Substitutions in a minibinder against a bacterial DUF1330 domain

The binder covered a mostly helical surface of a bacterial DUF1330 domain-containing protein, where prolines, leucines and a tyrosine lay among small polar and charged side chains. The second and third helices of the 92-residue minibinder rested on this patch. All structures and binding outcomes here came from computation, not measurement.

Target sequence: MAAYLLGQVNIKDPTLWQQYVKAVGESLTPYKAKVLLRGQWHKQLVGSSQFEQSVVIEFGSGEQLESWFHSPTYQSLVPLRDKAAEVHISSYSN

Starting binder sequence: SFLVEAFKKFLEEMRELLREAFKNGKLSEEELWALMYGLLKIYAKLAAKMPEEERKEIDRAHSKVIIELMKAIDEHEEKEKKKEKKNGGNNQ

Modelled complex:
Amino acid sequence: MAAYLLGQVNIKDPTLWQQYVKAVGESLTPYKAKVLLRGQWHKQLVGSSQFEQSVVIEFGSGEQLESWFHSPTYQSLVPLRDKAAEVHISSYSN
Amino acid sequence: SFLVEAFKKFLEEMRELLREAFKNGKLSEEELWALMYGLLKIYAKLAAKMPEEERKEIDRAHSKVIIELMKAIDEHEEKEKKKEKKNGGNNQ
Repeated sequence: MAAYLLGQVNIKDPTLWQQYVKAVGESLTPYKAKVLLRGQWHKQLVGSSQFEQSVVIEFGSGEQLESWFHSPTYQSLVPLRDKAAEVHISSYSN
Repeated sequence: SFLVEAFKKFLEEMRELLREAFKNGKLSEEELWALMYGLLKIYAKLAAKMPEEERKEIDRAHSKVIIELMKAIDEHEEKEKKKEKKNGGNNQ
């Protein structure tokens, strides 16, 4: 069953954020994950939101998503992530 | 496997070389970031071809290099802040 990571992002430092995004893209390769969407906030239709961007990444399974998220390589990027942006990251199953 | 051990040796040598070159001013911060990104690309391509146990092994080795090089960047930024406040510092 596929799994999906939803990231919600407010950028603090655009230069660091670009570095993080590039590095994450490469870190996904061993897990065969695919970025399905990277979107800029457009309009609130119902409810409330406090994030300016969102991203959706597809993994072949929840186990692959968790393996990537907890991998030493991804975890080494976390200090860069936190300097670059305020984020909420969650996962969903299909 | 031979490839795992070869890559681990490569990583260790690159760690030392890049750290020293950066601390000695032979690499700019931008150049160090580009080289770290290059190491990540190499790691990712090798890891994609490996069984999980070997992938985890080179993952740990690669992450240590990234952590150390990022730490060197942080240390450099702290030294530059101190120079701006004190109008320079002592050199050996």

Each design made substitutions in the binder and was compared with the best design so far, initially the starting sequence.

The first design put glutamate in place of Leu40, and predicted affinity decreased sharply. On helix 2, the leucine had packed against the target's Ala23 and Glu26. The binder now adopted a different pose, with Glu40 against the target's Pro14. A negative charge probably suited neither the nonpolar alanine nor the acidic glutamate.

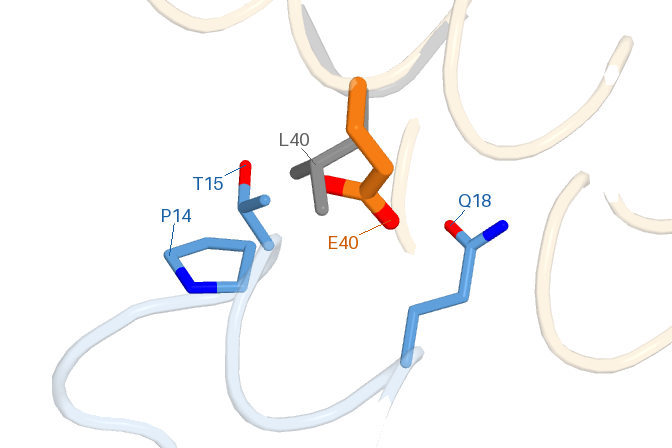
Glutamate in place of Leu40 near target Pro14, Thr15 and Gln18, with the old binder laid onto the new pose (old side chain gray, new orange, target blue). Each close-up shows one of several predicted models, with close polar atoms joined by dashes; the discussion ignores those that don't recur across predictions.

Lysine in place of Arg60, on helix 3, was superior by the score and was carried forward. Arginine had rested on the target's Pro72, whereas lysine only grazed it. The contacts did not explain the gain.

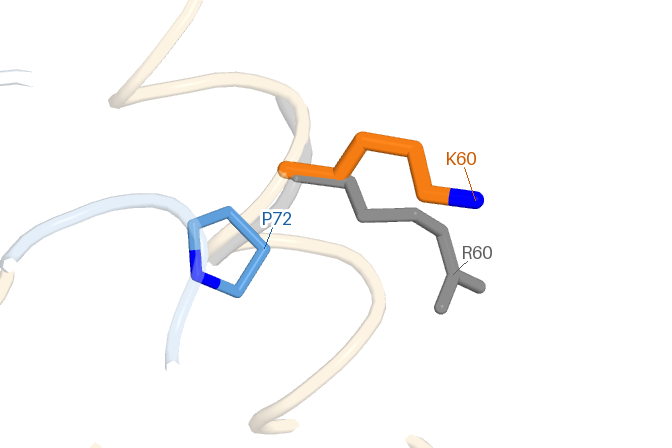
Lysine in place of Arg60, with target Pro72.

With asparagine in place of Ile66, predicted affinity increased, and this became the best design so far. Isoleucine had packed against the target's Ser76, and asparagine hydrogen-bonded to it, although the binder's Asp59 lost its packing on target Thr73. A polar partner plausibly suited the serine hydroxyl better than a hydrocarbon did.

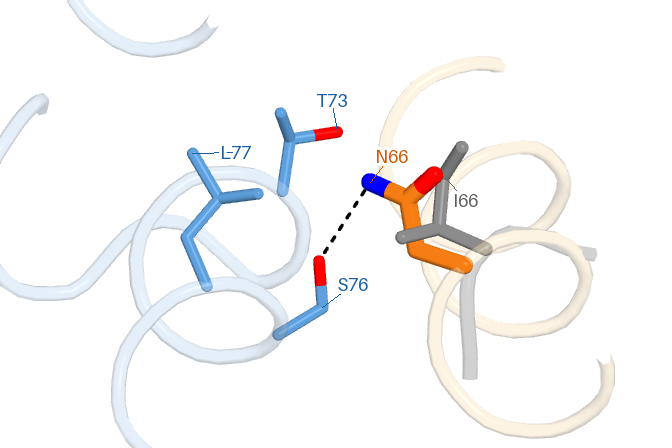
Asparagine in place of Ile66, with target Thr73, Ser76 and Leu77.

Lysine in place of Tyr37 scored far below the best design so far. The tyrosine, on helix 2, had lain against the target's Lys22 and Glu26 and hydrogen-bonded to the latter. Lysine kept only the Lys22 contact, so the likely costs were lost ring packing and two positive charges brought together.

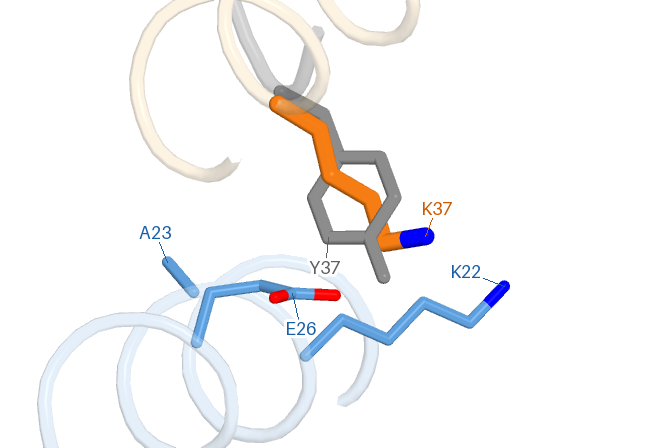
Lysine in place of Tyr37, with target Lys22, Ala23 and Glu26.

The next design combined tyrosine in place of Leu40, glycine in place of Ala44, glutamine in place of Arg55 and glutamate in place of Met70. It underperformed badly in silico. The original residues had met the target at Ala23 and Glu26, at Pro30, at Tyr31, and lightly around Leu80, respectively. The variant could not be placed reliably, and no single substitution could be blamed.

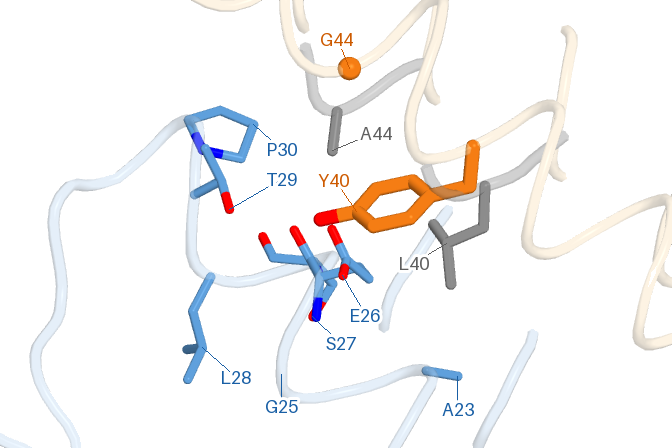
Tyrosine in place of Leu40 and glycine in place of Ala44, laid onto the earlier pose near target Ala23, Glu26 and Pro30.

Phenylalanine in place of Arg55, on helix 3, left predicted affinity about unchanged and was not kept. Arginine had both packed against and hydrogen-bonded to the target's Tyr31, and the ring retained only the packing. The binder's Ala44 also shifted from target Pro30 to Glu26. The hydrogen bond appeared dispensable.

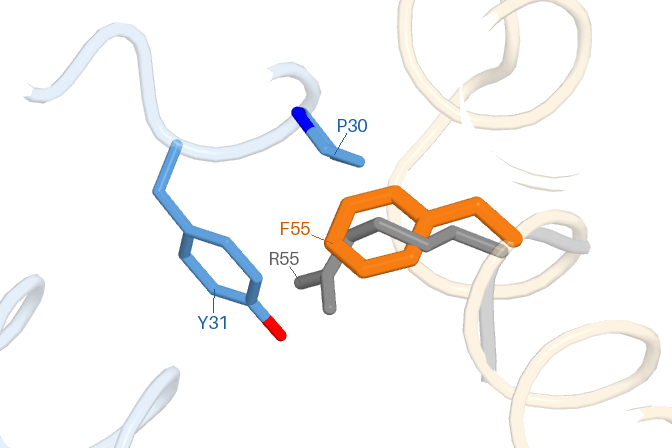
Phenylalanine in place of Arg55, with target Pro30 and Tyr31.

Isoleucine in place of Ala48, phenylalanine in place of Arg55, tryptophan in place of Ser63 and threonine in place of Asn66 were together far inferior by the score. On the target, Ile48 still met Thr29, Phe55 covered Pro30 and Tyr31, and Trp63 reached beyond Pro72 to Ser76. Thr66 touched that serine without the hydrogen bond, and the binder's Ala44 left target Pro30. Crowding by tryptophan or the missing bond may have contributed, but neither was tested alone.

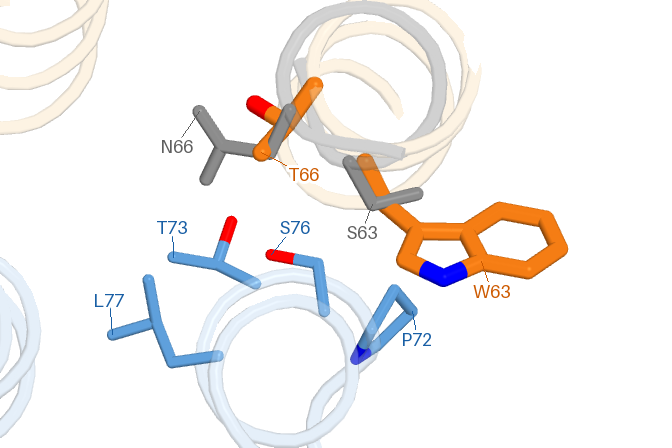
Tryptophan in place of Ser63 and threonine in place of Asn66, with target Pro72, Thr73, Ser76 and Leu77.

Glutamine in place of Ala44 was expected to hurt binding greatly. The alanine, on helix 2, had sat against the target's Pro30. In the altered pose that resulted, glutamine merely brushed target Pro14 and Thr15, suggesting that the original site lacked room for a longer, polar side chain.

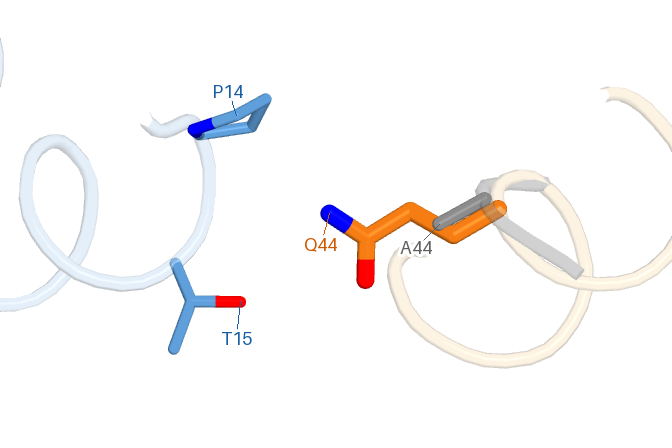
Glutamine in place of Ala44 near target Pro14 and Thr15, with the old binder laid onto the new pose.

A design with phenylalanine in place of Tyr37, glycine in place of Ala44, arginine in place of Lys60 and lysine in place of His62 scored far below the best design so far. No dependable pose emerged. Tyr37 and His62 had hydrogen-bonded to target Glu26 and Thr73, while Ala44 had met Pro30 and Lys60 had grazed Pro72. Glycine can destabilize a helix, but its share of the loss was unknown.

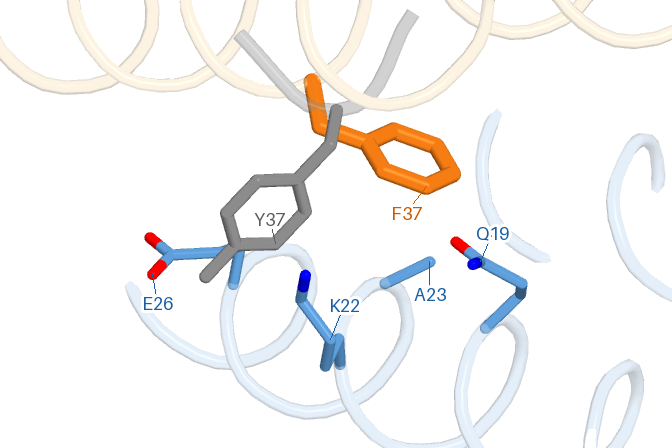
Phenylalanine in place of Tyr37, laid onto the earlier pose near target Gln19, Lys22, Ala23 and Glu26.

Serine in place of Asn66 scored about level, so asparagine stayed. Both hydrogen-bonded to the target's Ser76, supporting the idea that this bond mattered more than side-chain length.

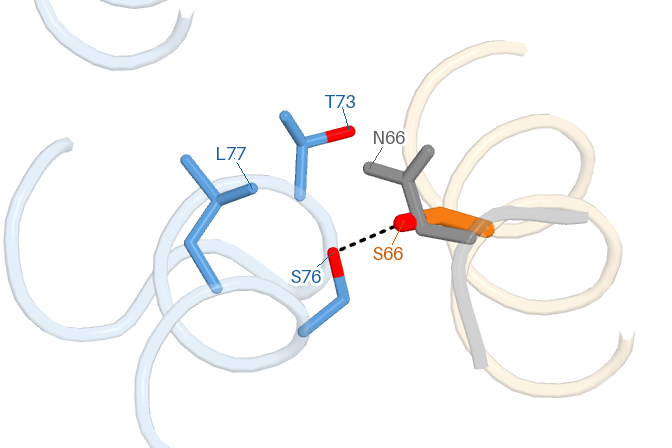
Serine in place of Asn66, with target Thr73, Ser76 and Leu77.

Alanine in place of Arg55 made little difference to predicted affinity and was set aside. It gave up both packing and hydrogen bonding with the target's Tyr31 and found no lasting replacement. With arginine, phenylalanine and alanine all scoring alike, this position seemed to contribute little.

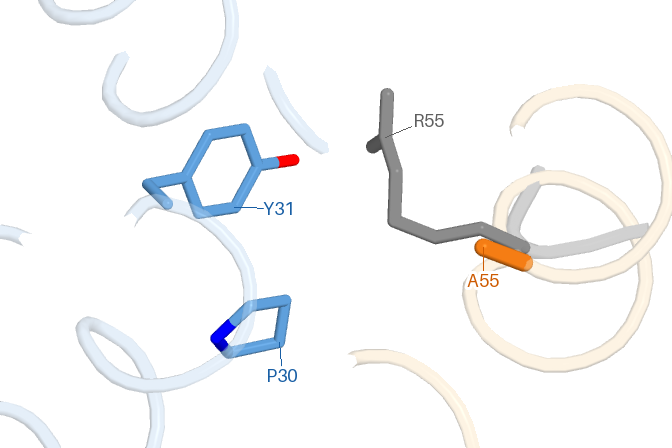
Alanine in place of Arg55, with target Pro30 and Tyr31.

Predicted affinity decreased with phenylalanine in place of both Tyr37 and Leu40, glutamate in place of Asp59 and threonine in place of Glu77. Phe37 traded target Glu26 for Gln19 and Ala23, while Phe40 extended to target Ser27, Thr73 and Leu77. Asp59 had formed several hydrogen bonds with target Thr73, but Glu59 kept only a backbone one and bonded to target Tyr31. Thr77 lost a faint contact with target Lys83.

Elsewhere in the binder, Ala44 left target Pro30, and His62 lost its bond to target Thr73 as Tyr43 gained one. Disturbing the network around that threonine may have outweighed the added packing, though the causes could not be separated.

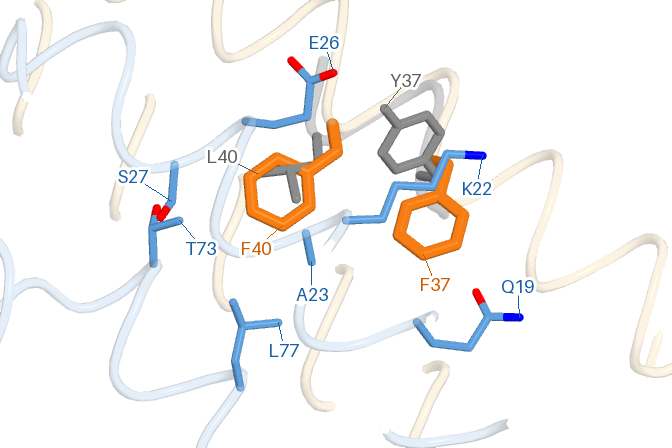
Phenylalanine in place of Leu40 and Tyr37, with target Lys22, Ala23, Glu26, Thr73 and Leu77.

Aspartate in place of Ser63 underperformed by a wide margin in silico. The serine, on helix 3, had packed against the target's Pro72, and the variant had no trustworthy pose. Pressing a charge against the nonpolar proline ring was probably costly.

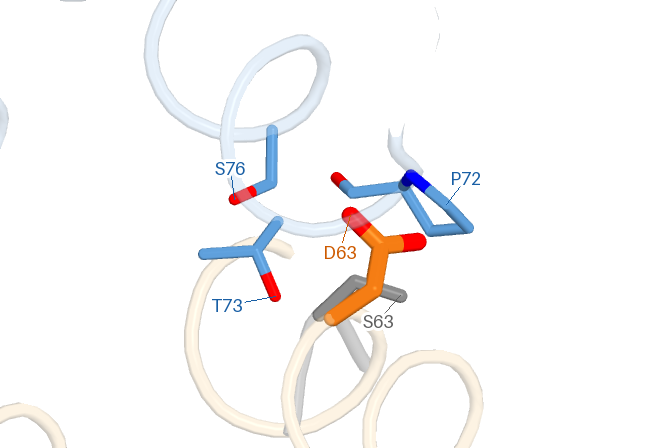
Aspartate in place of Ser63, with target Pro72, Thr73 and Ser76.

On its own, phenylalanine in place of Tyr37 was roughly equal by the score and was not adopted. It lost the hydrogen bond to the target's Glu26 but packed against Lys22, Ala23 and Glu26. Given the earlier lysine result, the ring seemed more important than the hydroxyl.

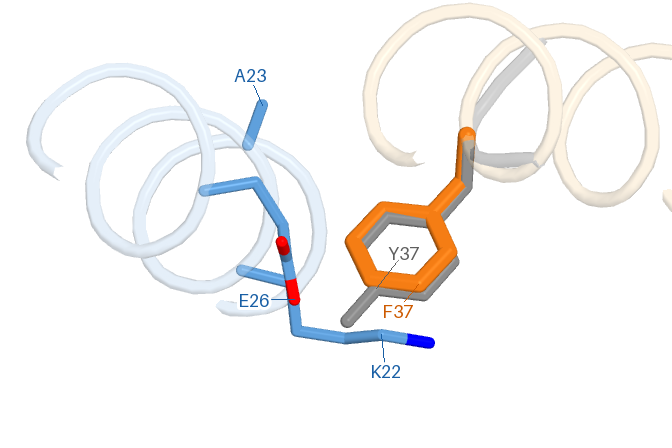
Phenylalanine in place of Tyr37, with target Lys22, Ala23 and Glu26.

A design with alanine in place of Ile42, phenylalanine in place of Arg55, glycine in place of Ser63 and phenylalanine in place of Asp74 outperformed the best design so far in silico and replaced it. Position 42 had no stable target contact before or after. Phe55 covered target Pro30 and Tyr31, and Gly63 lightly touched target Pro72, Thr73 and Ser76. Phe74 exchanged a salt bridge with target Lys83 for packing against Pro79, Leu80 and Lys83.

The binder's Lys56 also gained a hydrogen bond to target Ser67, His62 gained packing on target Thr73, and Ala44 moved from target Pro30 to Glu26. Covering the nonpolar patch with Phe74 was a plausible source of the gain, but it was never isolated.

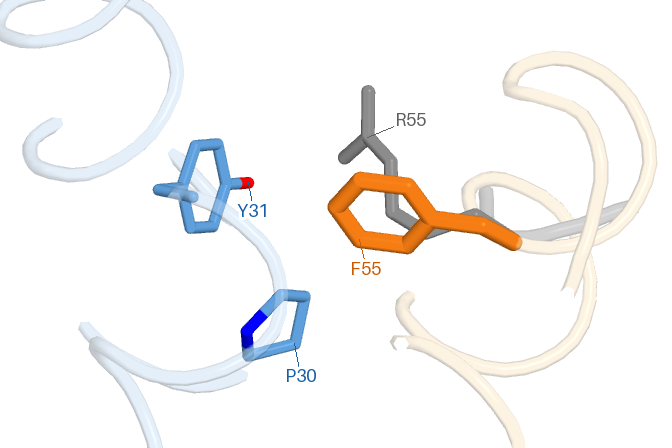
Phenylalanine in place of Arg55, with target Pro30 and Tyr31.

Phenylalanine in place of Tyr37, tried in this new background, again left predicted affinity essentially unchanged, and tyrosine remained. The ring still lay against the target's Lys22 and Glu26 without the hydrogen bond.

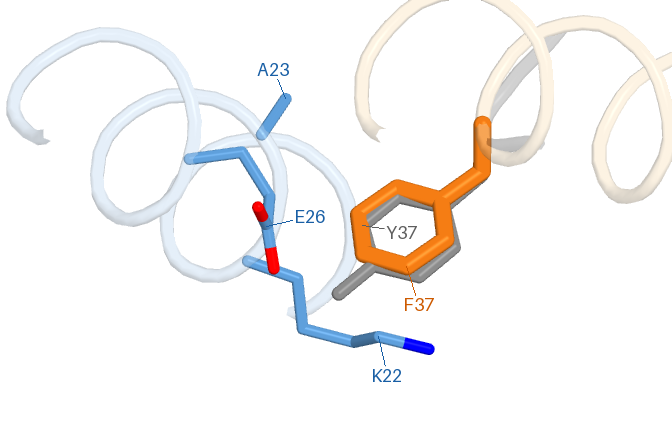
Phenylalanine in place of Tyr37, with target Lys22, Ala23 and Glu26.

The best design overall carried Ala42, Phe55, Lys60, Gly63, Asn66 and Phe74. It scored far above the starting binder, with a confidently predicted interface.

Final binder sequence: SFLVEAFKKFLEEMRELLREAFKNGKLSEEELWALMYGLLKAYAKLAAKMPEEEFKEIDKAHGKVNIELMKAIFEHEEKEKKKEKKNGGNNQ

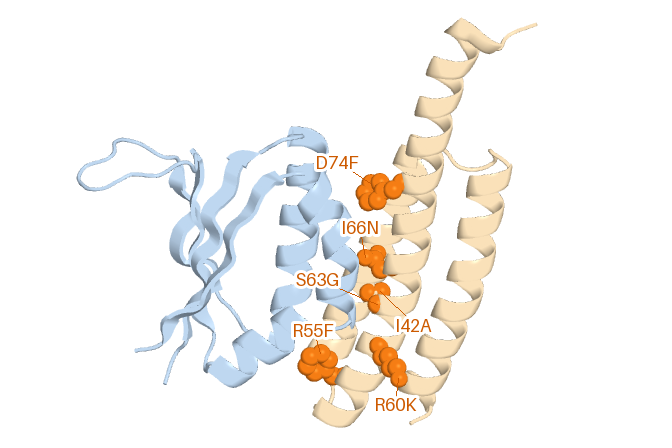
The final complex, with the target pale blue, the binder pale orange and side chains differing from the start as orange spheres.

On binder helix 2, the predictions favored an aromatic ring at position 37 over target Lys22 and Glu26, leucine at 40 against target Ala23, and a small alanine at 44. On helix 3, they favored lysine over arginine at 60, a small uncharged residue at 63 beside target Pro72, and asparagine or serine at 66 to hydrogen-bond with target Ser76. Position 55 was permissive.

Asp59 and His62 at target Thr73, and Trp33, Met70 and Phe74 around target Leu80, also carried the modelled interface, although their individual worth was untested. The predictions argued most clearly against lysine at 37, acidic side chains at 40 or 63, and a longer polar residue such as glutamine at 44.